Recognition of YloU by a nanobody

The target is YloU, an alkaline shock family protein from Pseudonocardia. The site lies on an alanine-rich helix and its neighboring helix, and extends over a short strand to an arginine-rich loop.

Target sequence: MPDVPDRAADVAAAVLAHPDIARLDGGPFGTVASYRPGRRRLLGVRIGAGDEPVELAVVVRLGTPLPQLAEELGAVVRGVLGPVPVEVTFSDVVSAPGPAAARPGGDRPDP

Starting nanobody: QVQLVESGGRLVQTGGSLRLSCAASGDTSSIVARGWFRQAPGKEREFVAAIATTYGITYYADSVAGRFTISRDNAKNTVALQMNSLKPEDTAIYYCAAVALDDDGEDHRYWGQGTQVTVSS

Folding the sequences together gives this model.
């Protein structure tokens, strides 16, 4: 019997590899998360029961139009989990530093 | 903590091929994704390719799709970028990248120092 938290980690890895994803997030109410035995919560991925959609919550980089990115992430999730409905929440949009306007890395690390 | 070291950058002619390699050391078991970015003079760093550790799911920038292939060797903790049909526009410093998840579910991103690729006309 597959463990649901292991599937959530597989989804998180696939999502975090996507170039437009800056980080995982818990969503506006902190509820998009999975529990893994012996570990703290995995933010940004929630696999529901039955016909409930799989929920993603992510912070994204400015670039790809959000409806297109939602479709891409849905396809990524279904590649890992099979045919399931997917609901994506975009919690925030961040920009990459530009070459002339880049801030020093001393305040926070660059990606 | 993760350390990344790139190798393989050099001067090649248009139409040529080159293979870059990236070795990871340190807390490598926490890595969930590996990738390559590049930065040409006067331009922003741009995405090239990525591979997830689970299922080997890959992503490519449109500008390199069909010409570049990312692959991994988990036994050696290395990731490679095979670059074929090189163009002068591919001239850049190529950076290896990794994403790790800590025990609190926070993702962390790491960068190598870069390796120069120059494609001559």
């Amino acid at each position: 019997m597959p463990d649901v938290p292991d599937r959530a980690a597989d989804v998180a890895a696939a999502v975090l590899a996507h170039p437009d994803i800056a980080r995982l997030d818990g969503g506006p109410f902190g509820t998009v998360a999975s529990y893994r035995p012996g570990r703290r919560r995995l933010l940004g991925v929630r696999i529901g029961a039955g016909d409930e959609p799989v929920e993603l919550a992510v912070v994204v980089r400015l670039g790809t139009p959000l409806p297109q990115l939602a479709e891409e992430l849905g396809a990524v999730v279904r590649g890992v989990l099979g045919p399931v409905p997917v609901e994506v929440t975009f919690s925030d949009v961040v920009s990459a530093p530009g070459p002339a306007a880049a801030r020093p890395g001393g305040d926070r690390p660059d990606p | 903590q993760v350390q990344l070291v790139e190798s393989g950058g050099r001067l090649v002619q248009t139409g040529g091929s080159l293979r870059l390699s990236c070795a990871a050391s340190g807390d490598t078991s926490s890595i969930v994704a590996r990738g390559w970015f590049r930065q040409a003079p006067g331009k922003e760093r741009e995405f090239v390719a990525a591979i997830a550790t689970t299922y080997g799911i890959t992503y490519y920038a449109d500008s390199v799709a069909g010409r570049f292939t990312i692959s991994r060797d988990n036994a050696k903790n290395t990731v490679a970028l095979q670059m074929n049909s090189l163009k002068p526009e591919d001239t850049a410093i190529y950076y290896c990248a990794a994403v790790a998840l800590d025990d609190d579910g926070e993702d962390h991103r790491y960068w190598g120092q870069g390796t120069q690729v120059t494609v001559s006309s």

Numbering is sequential along each chain, with no antibody scheme applied. Nothing here is measured in a laboratory: the structures are predictions, and each effect is judged from the computed interface. Each mutant is compared with the parent sequence, the best design up to that point.

The first mutant changes T to E at position 54 and Y to A at position 59, both in CDR2, and is predicted to bind far worse. In the parent, T54 hydrogen-bonds to target D10, while Y59 bonds to the backbone of target A14 and lies against A17, H18, P19 and V76. Glutamate could repel D10, and alanine lacks both ring and hydroxyl, but the mutant has no reliable pose to confirm either explanation.

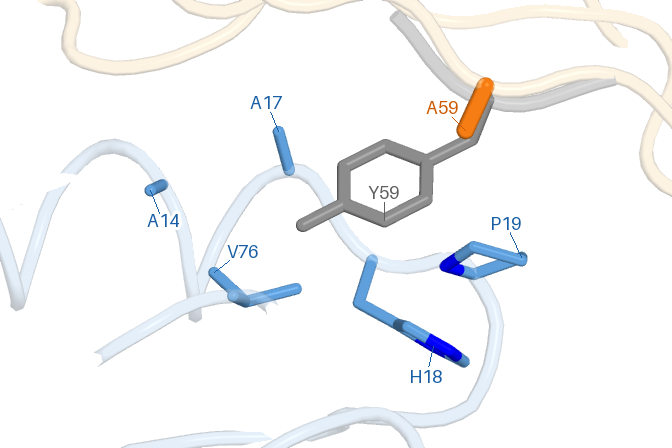
Y to A at position 59 near target A14, A17 and P19, overlaid on the parent's pose, with the old side chain gray, the new orange and target residues blue. Throughout, dashed lines are the polar contacts of just the one model drawn; the discussion ignores those that don't recur across predictions.

Changing A to V at position 33 in CDR1, Y to H at 55 in CDR2 and V to I at 99 in CDR3 is predicted to boost binding. V33 reaches target L16 as well as A17, and I99 stays on L16. H55 keeps the contact with target V80 and adds a hydrogen bond to the backbone of G79. Fuller nonpolar packing and the new bond may together outweigh a lost salt bridge between binder D104 and target R40. This mutant becomes the parent.

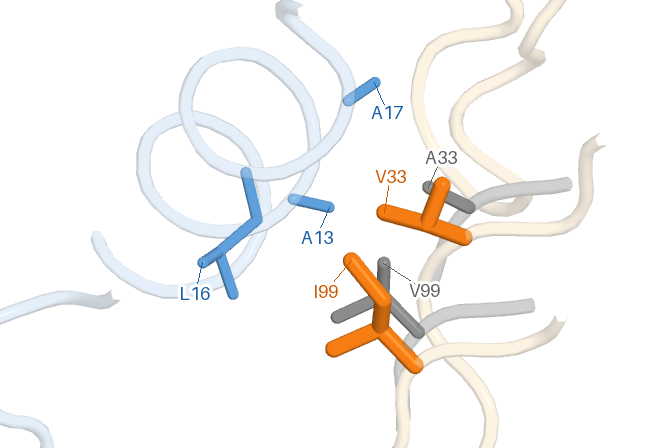
A to V at position 33 and V to I at 99, with target A13, L16 and A17.

With A to R at position 50 in CDR2 and R to Y at 109 in CDR3, the nanobody is predicted to bind worse. R50 still touches target A17 and bonds to the backbone of L16, but brings its positive charge near target R61. Y109 rests on target P109, giving up the arginine's hydrogen bonds to the backbone of target I21 and A22. Either change could be responsible.

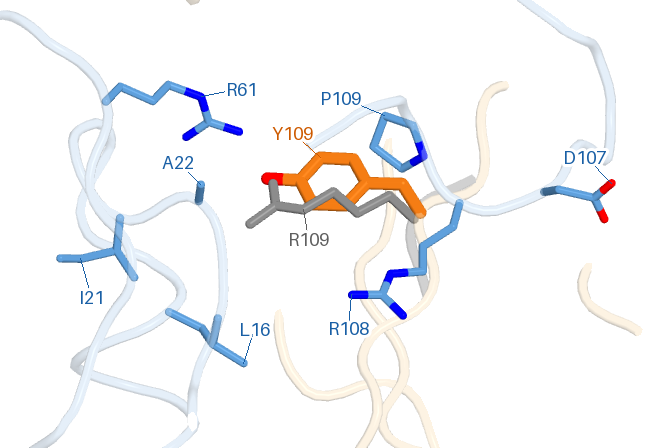
R to Y at position 109 near target I21, A22 and P109.

The pair A to Y at position 52 in CDR2 and L to Y at 101 in CDR3 is predicted to diminish binding sharply. The original residues sit against target A13 and L16, respectively. Aromatic rings may be too bulky so close to the helix, although no dependable pose emerges for the mutant.

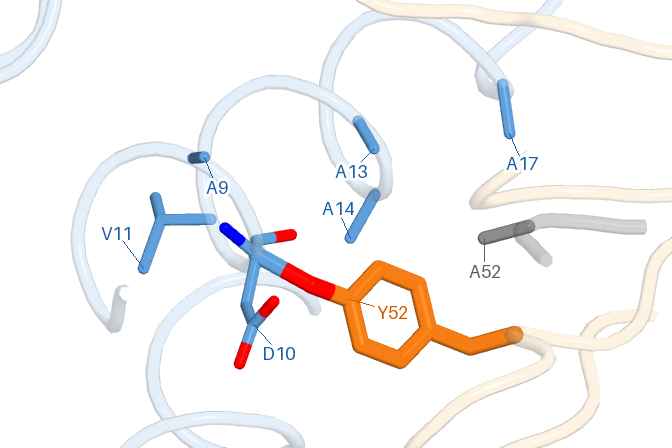
A to Y at position 52 beside target D10, A13 and A14.

Changing I to L at position 51 and T to H at 54, both in CDR2, leaves predicted binding about the same. Binder residue 51 goes from grazing target A17 to making no lasting contact. H54 leans on target D10 in place of the threonine's hydrogen bond, which suggests that this bond is replaceable. The parent is retained.

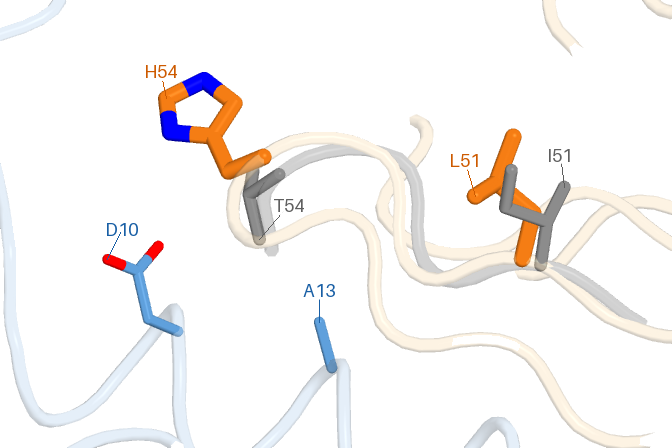
T to H at position 54 and I to L at 51, with target D10 and A13.

A mutant with I to L at position 57 in CDR2 and D to E at 102 in CDR3 is predicted to bind much like its parent. L57 keeps the contact with target A14 but loses V76, and residue 102 loses only a glancing touch on target R41. Nearby, binder L101 trades target L16 for A9 and L42. Gains and losses appear to balance, and neither change is kept.

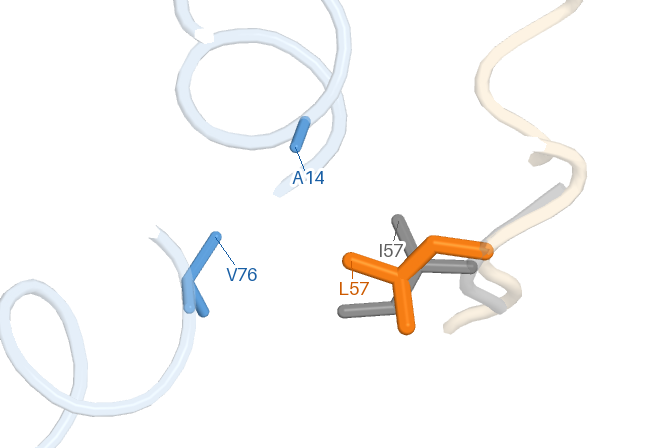
I to L at position 57 beside target A14 and V76.

Within CDR3, I to V at position 99, G to F at 105 and D to Q at 107 are together predicted to diminish binding. The shorter V99 scarcely reaches target L16. F105 lies against target R36, R41 and L42, but the glycine's backbone hydrogen bond to R41 disappears, as does that of binder D103. Q107 keeps the contacts with target L16 and R23 and bonds to the backbone of L24. The additions apparently fail to repay the lost packing and backbone pairing.

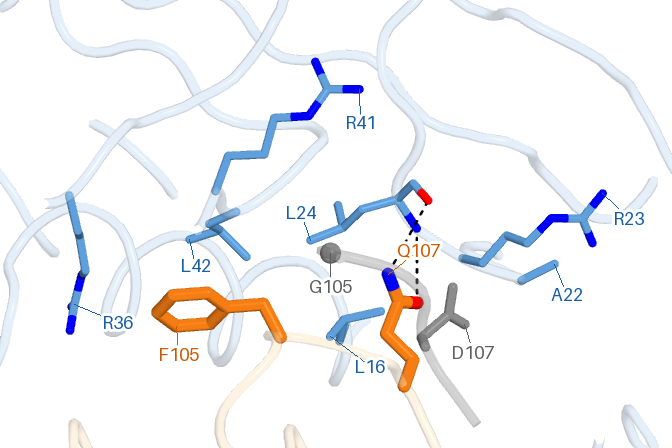
D to Q at position 107 and G to F at 105, with target L16, R23, R36 and R41.

Changing Y to K at position 59 and D to Q at 103 in CDR3 gives a mutant predicted to bind far worse. Of the tyrosine's partners, lysine retains only target P19, and binder I57 loses A14 and V76. Q103 stays on target R40 but drops the backbone bond to R41. A flexible, charged chain is probably a poor substitute for a ring here, and removing an acid beside the target's arginines may add to the cost.

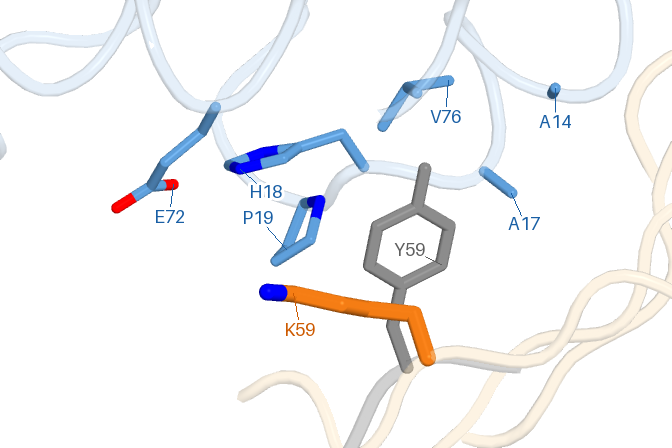
Y to K at position 59 near target A14, H18 and P19.

The combination of V to A at position 33, D to S at 107 and R to D at 109 has little effect on predicted binding. A33 loses target L16, S107 only brushes A22 and R23, and D109 gives up the backbone bonds to I21 and A22. Removing a positive charge near target R61 might compensate, but the contacts do not settle why so much is tolerated. The parent stands.

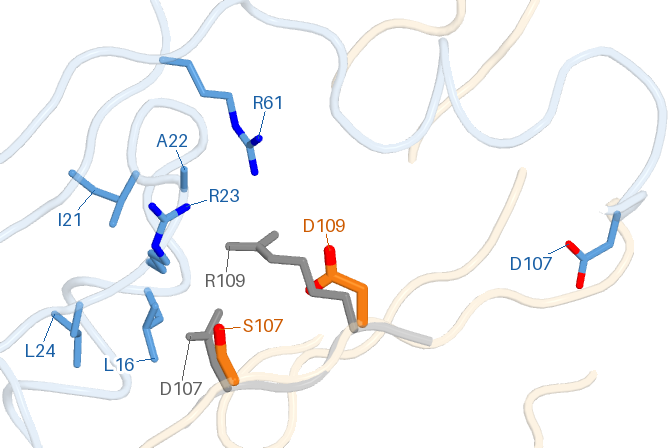
R to D at position 109 and D to S at 107, with target I21, A22, R23 and R61.

With S to D at position 30 in CDR1 and E to G at 106 in CDR3, the nanobody is predicted to bind better. Serine has no stable partner, whereas D30 forms salt bridges with target R36 and R40, a natural match for this basic loop. Neither residue at 106 holds a steady contact, but glycine may let CDR3 settle differently: binder L101 moves from target L16 to R36 and L42, and G105 pairs with the backbone of L43. Both changes pass into the parent sequence.

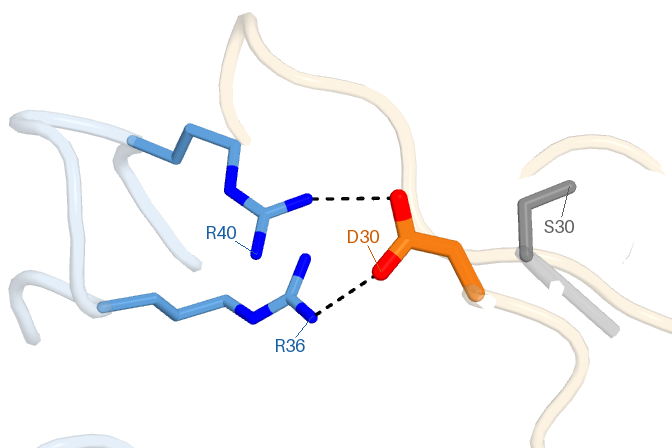
S to D at position 30 with target R36 and R40.

Changing I to T at position 51, I to F at 99 and R to S at 109 is predicted to diminish binding greatly. Residue 51 remains marginal, F99 loses the isoleucine's hold on target L16, and S109 makes none of the arginine's backbone bonds. The nanobody shifts, and its D30 separates from target R36. A ring may fit poorly at 99, though its effect is not isolated.

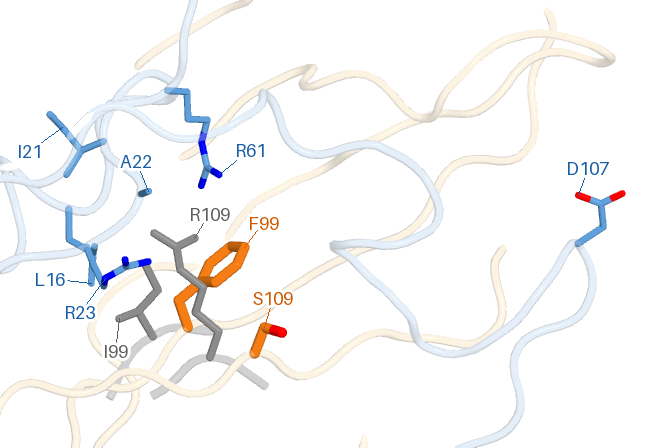
R to S at position 109 and I to F at 99, near target L16, I21 and A22.

The mutant carrying A to Y at position 52 and T to A at 54 is predicted to bind far worse. Y52 touches target A14 as well as A13, while A54 cannot hydrogen-bond to D10. Binder A50 loses target A17, and H55 and D30 lose their bonds to G79 and R36. Since the bond to D10 seemed replaceable earlier, crowding by the tyrosine is the likelier cause.

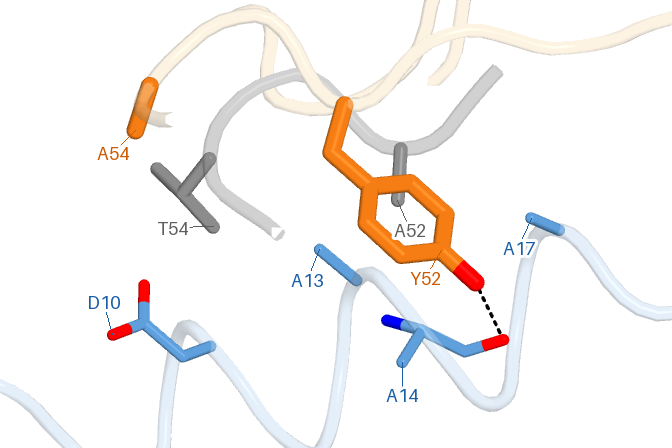
A to Y at position 52 and T to A at 54, with target D10, A13 and A14.

Changing Y to N at position 59 and I to V at 99 is predicted to diminish binding severely. N59 bonds to the backbone of target A17 rather than A14, but no longer covers A17, H18 and P19. V99 again falls almost short of target L16. A small polar group seems unable to replace the ring's broad surface, although the valine may share the blame.

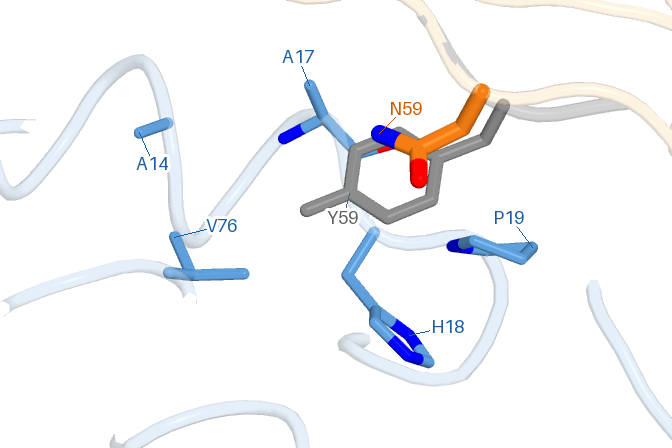
Y to N at position 59 near target A14, A17 and P19.

With L to I at position 101 and R to L at 109, the nanobody is predicted to bind much worse. Leucine at 101 spans target A9, R36 and L42, while isoleucine, branched closer to the backbone, keeps only L42. L109 has no steady partner and cannot reproduce the arginine's hydrogen bonds. The pose moves, and binder G105 loses its pairing with target L43, so the damage seems to spread beyond the changed residues.

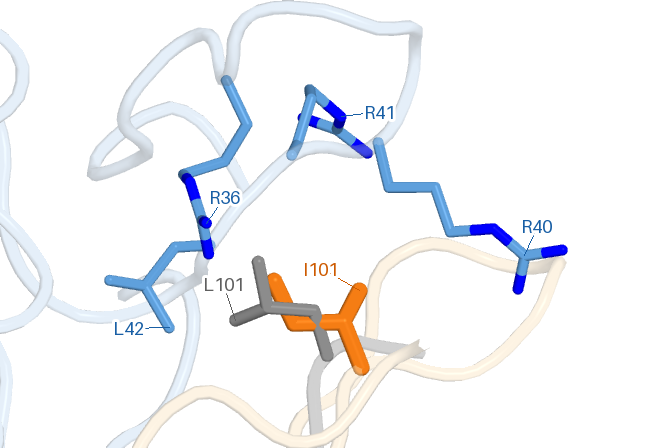
L to I at position 101 near target R36 and L42, with the parent overlaid on the mutant's pose.

The changes Y to L at position 59 and Y to W at 110 in CDR3 are predicted to diminish binding markedly. L59 touches only target A17 and has no hydroxyl for the A14 backbone, while binder H55 moves from target G79 and V80 to D10. Residue 110 has little or no contact before or after. This points to position 59, where nonpolar character alone seems insufficient.

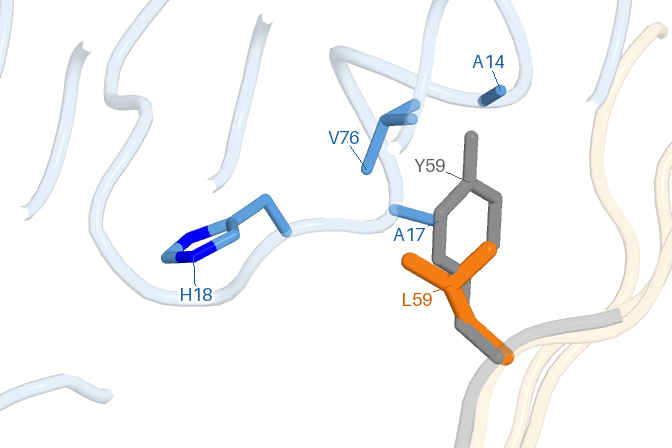
Y to L at position 59 near target A14, A17 and H18, with the parent overlaid on the mutant's pose.

Changing D to T at position 107 and H to Y at 108, both in CDR3, is predicted to boost binding. T107 makes only light contacts, giving up the aspartate's packing on target L16 and R23 and its bond to L24. Y108, unlike the histidine, lies against target P99, and aromatic rings pair well with proline. The pose shifts: binder G105 now bonds to the backbone of target L24 rather than R41, and D30 loses its bridge to R36. The gain may come from the ring, the rearrangement or both. This mutant becomes the parent.

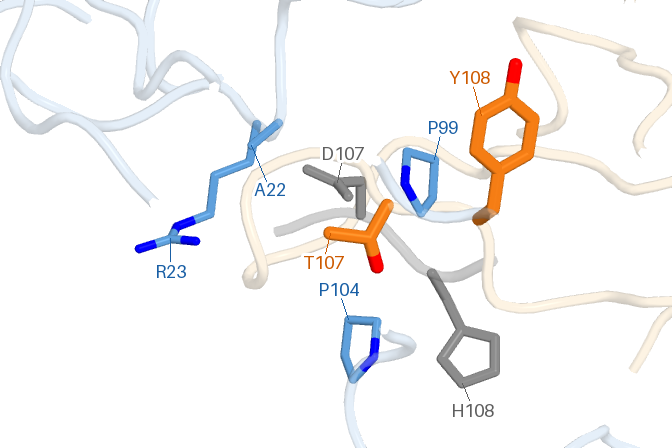
D to T at position 107 and H to Y at 108 near target R23 and P99, with the parent overlaid on the mutant's pose.

A mutant with Y to M at position 59 and G to A at 106 is predicted to bind far worse. Methionine reaches target A17 and H18 but loses P19 and the bond to A14, and binder I57 also parts from A14. A106, like glycine, only skims the target around A22 and R23. The missing tyrosine is the more evident explanation.

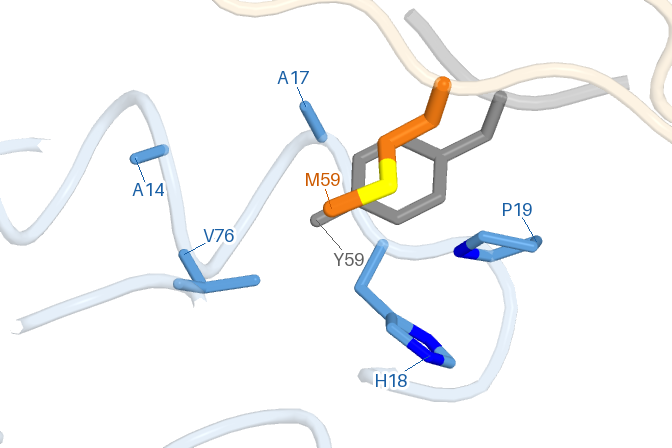
Y to M at position 59 near target A14, H18 and P19.

Changing D to G at position 30 and Y to D at 108 is predicted to diminish binding. Binder D30 has no steady contact in this parent, and neither does its replacement. D108 abandons target P99, the pose shifts, and binder G105 and W111 lose target L24 and P109, respectively. This supports, without proving, a role for the ring at 108.

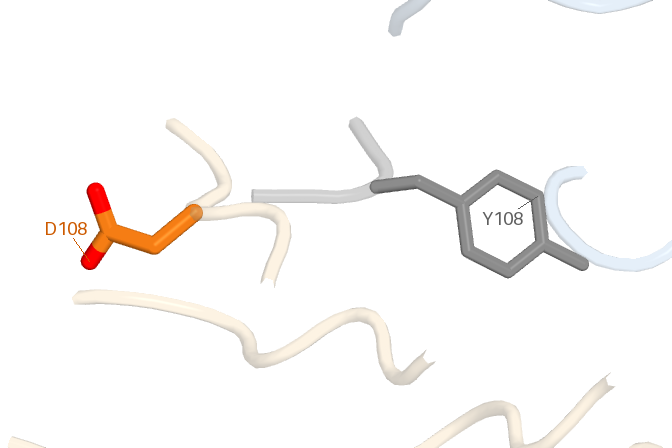
Y to D at position 108, with the parent overlaid on the mutant's pose and no target residue close enough to draw.

The best design carries D30, V33, H55, I99, G106, T107 and Y108 as its changes. It has a confidently modelled interface and is predicted to bind far better than the starting nanobody.

Final nanobody: QVQLVESGGRLVQTGGSLRLSCAASGDTSDIVVRGWFRQAPGKEREFVAAIATTHGITYYADSVAGRFTISRDNAKNTVALQMNSLKPEDTAIYYCAAIALDDDGGTYRYWGQGTQVTVSS

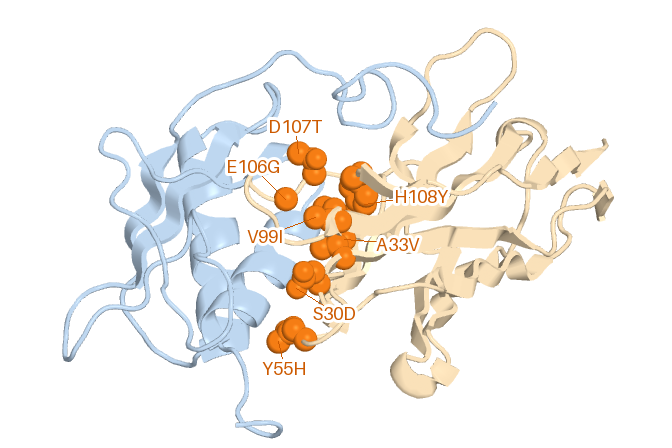
The final complex, with the target pale blue, the nanobody pale orange and the changed side chains as orange spheres.

Against this target, the predictions favor close nonpolar packing on the alanine-rich helix, with hydrogen bonds to exposed backbone. The clearest preference is tyrosine at binder position 59, covering target A17 to P19 and bonding to A14. Every mutant lacking it is predicted to bind far worse, though each carries another change. Small residues at binder 50 and 52 and aliphatic ones at 33, 57, 99 and 101 suit target A13, A14, L16, A17 and L42. Binder H55 offers a bond to target G79, glycine at 105 accompanies backbone pairing, and tyrosine at 108 suits target P99.

An acid at binder 30 can meet the target's arginines, but those bridges do not persist in the final pose. Positions 54 and 107 allow some variety, and R109 can be lost in at least one combination. The predictions argue against replacing Y59, placing bulky or positive side chains at 50 and 52, and shortening or greatly enlarging I99.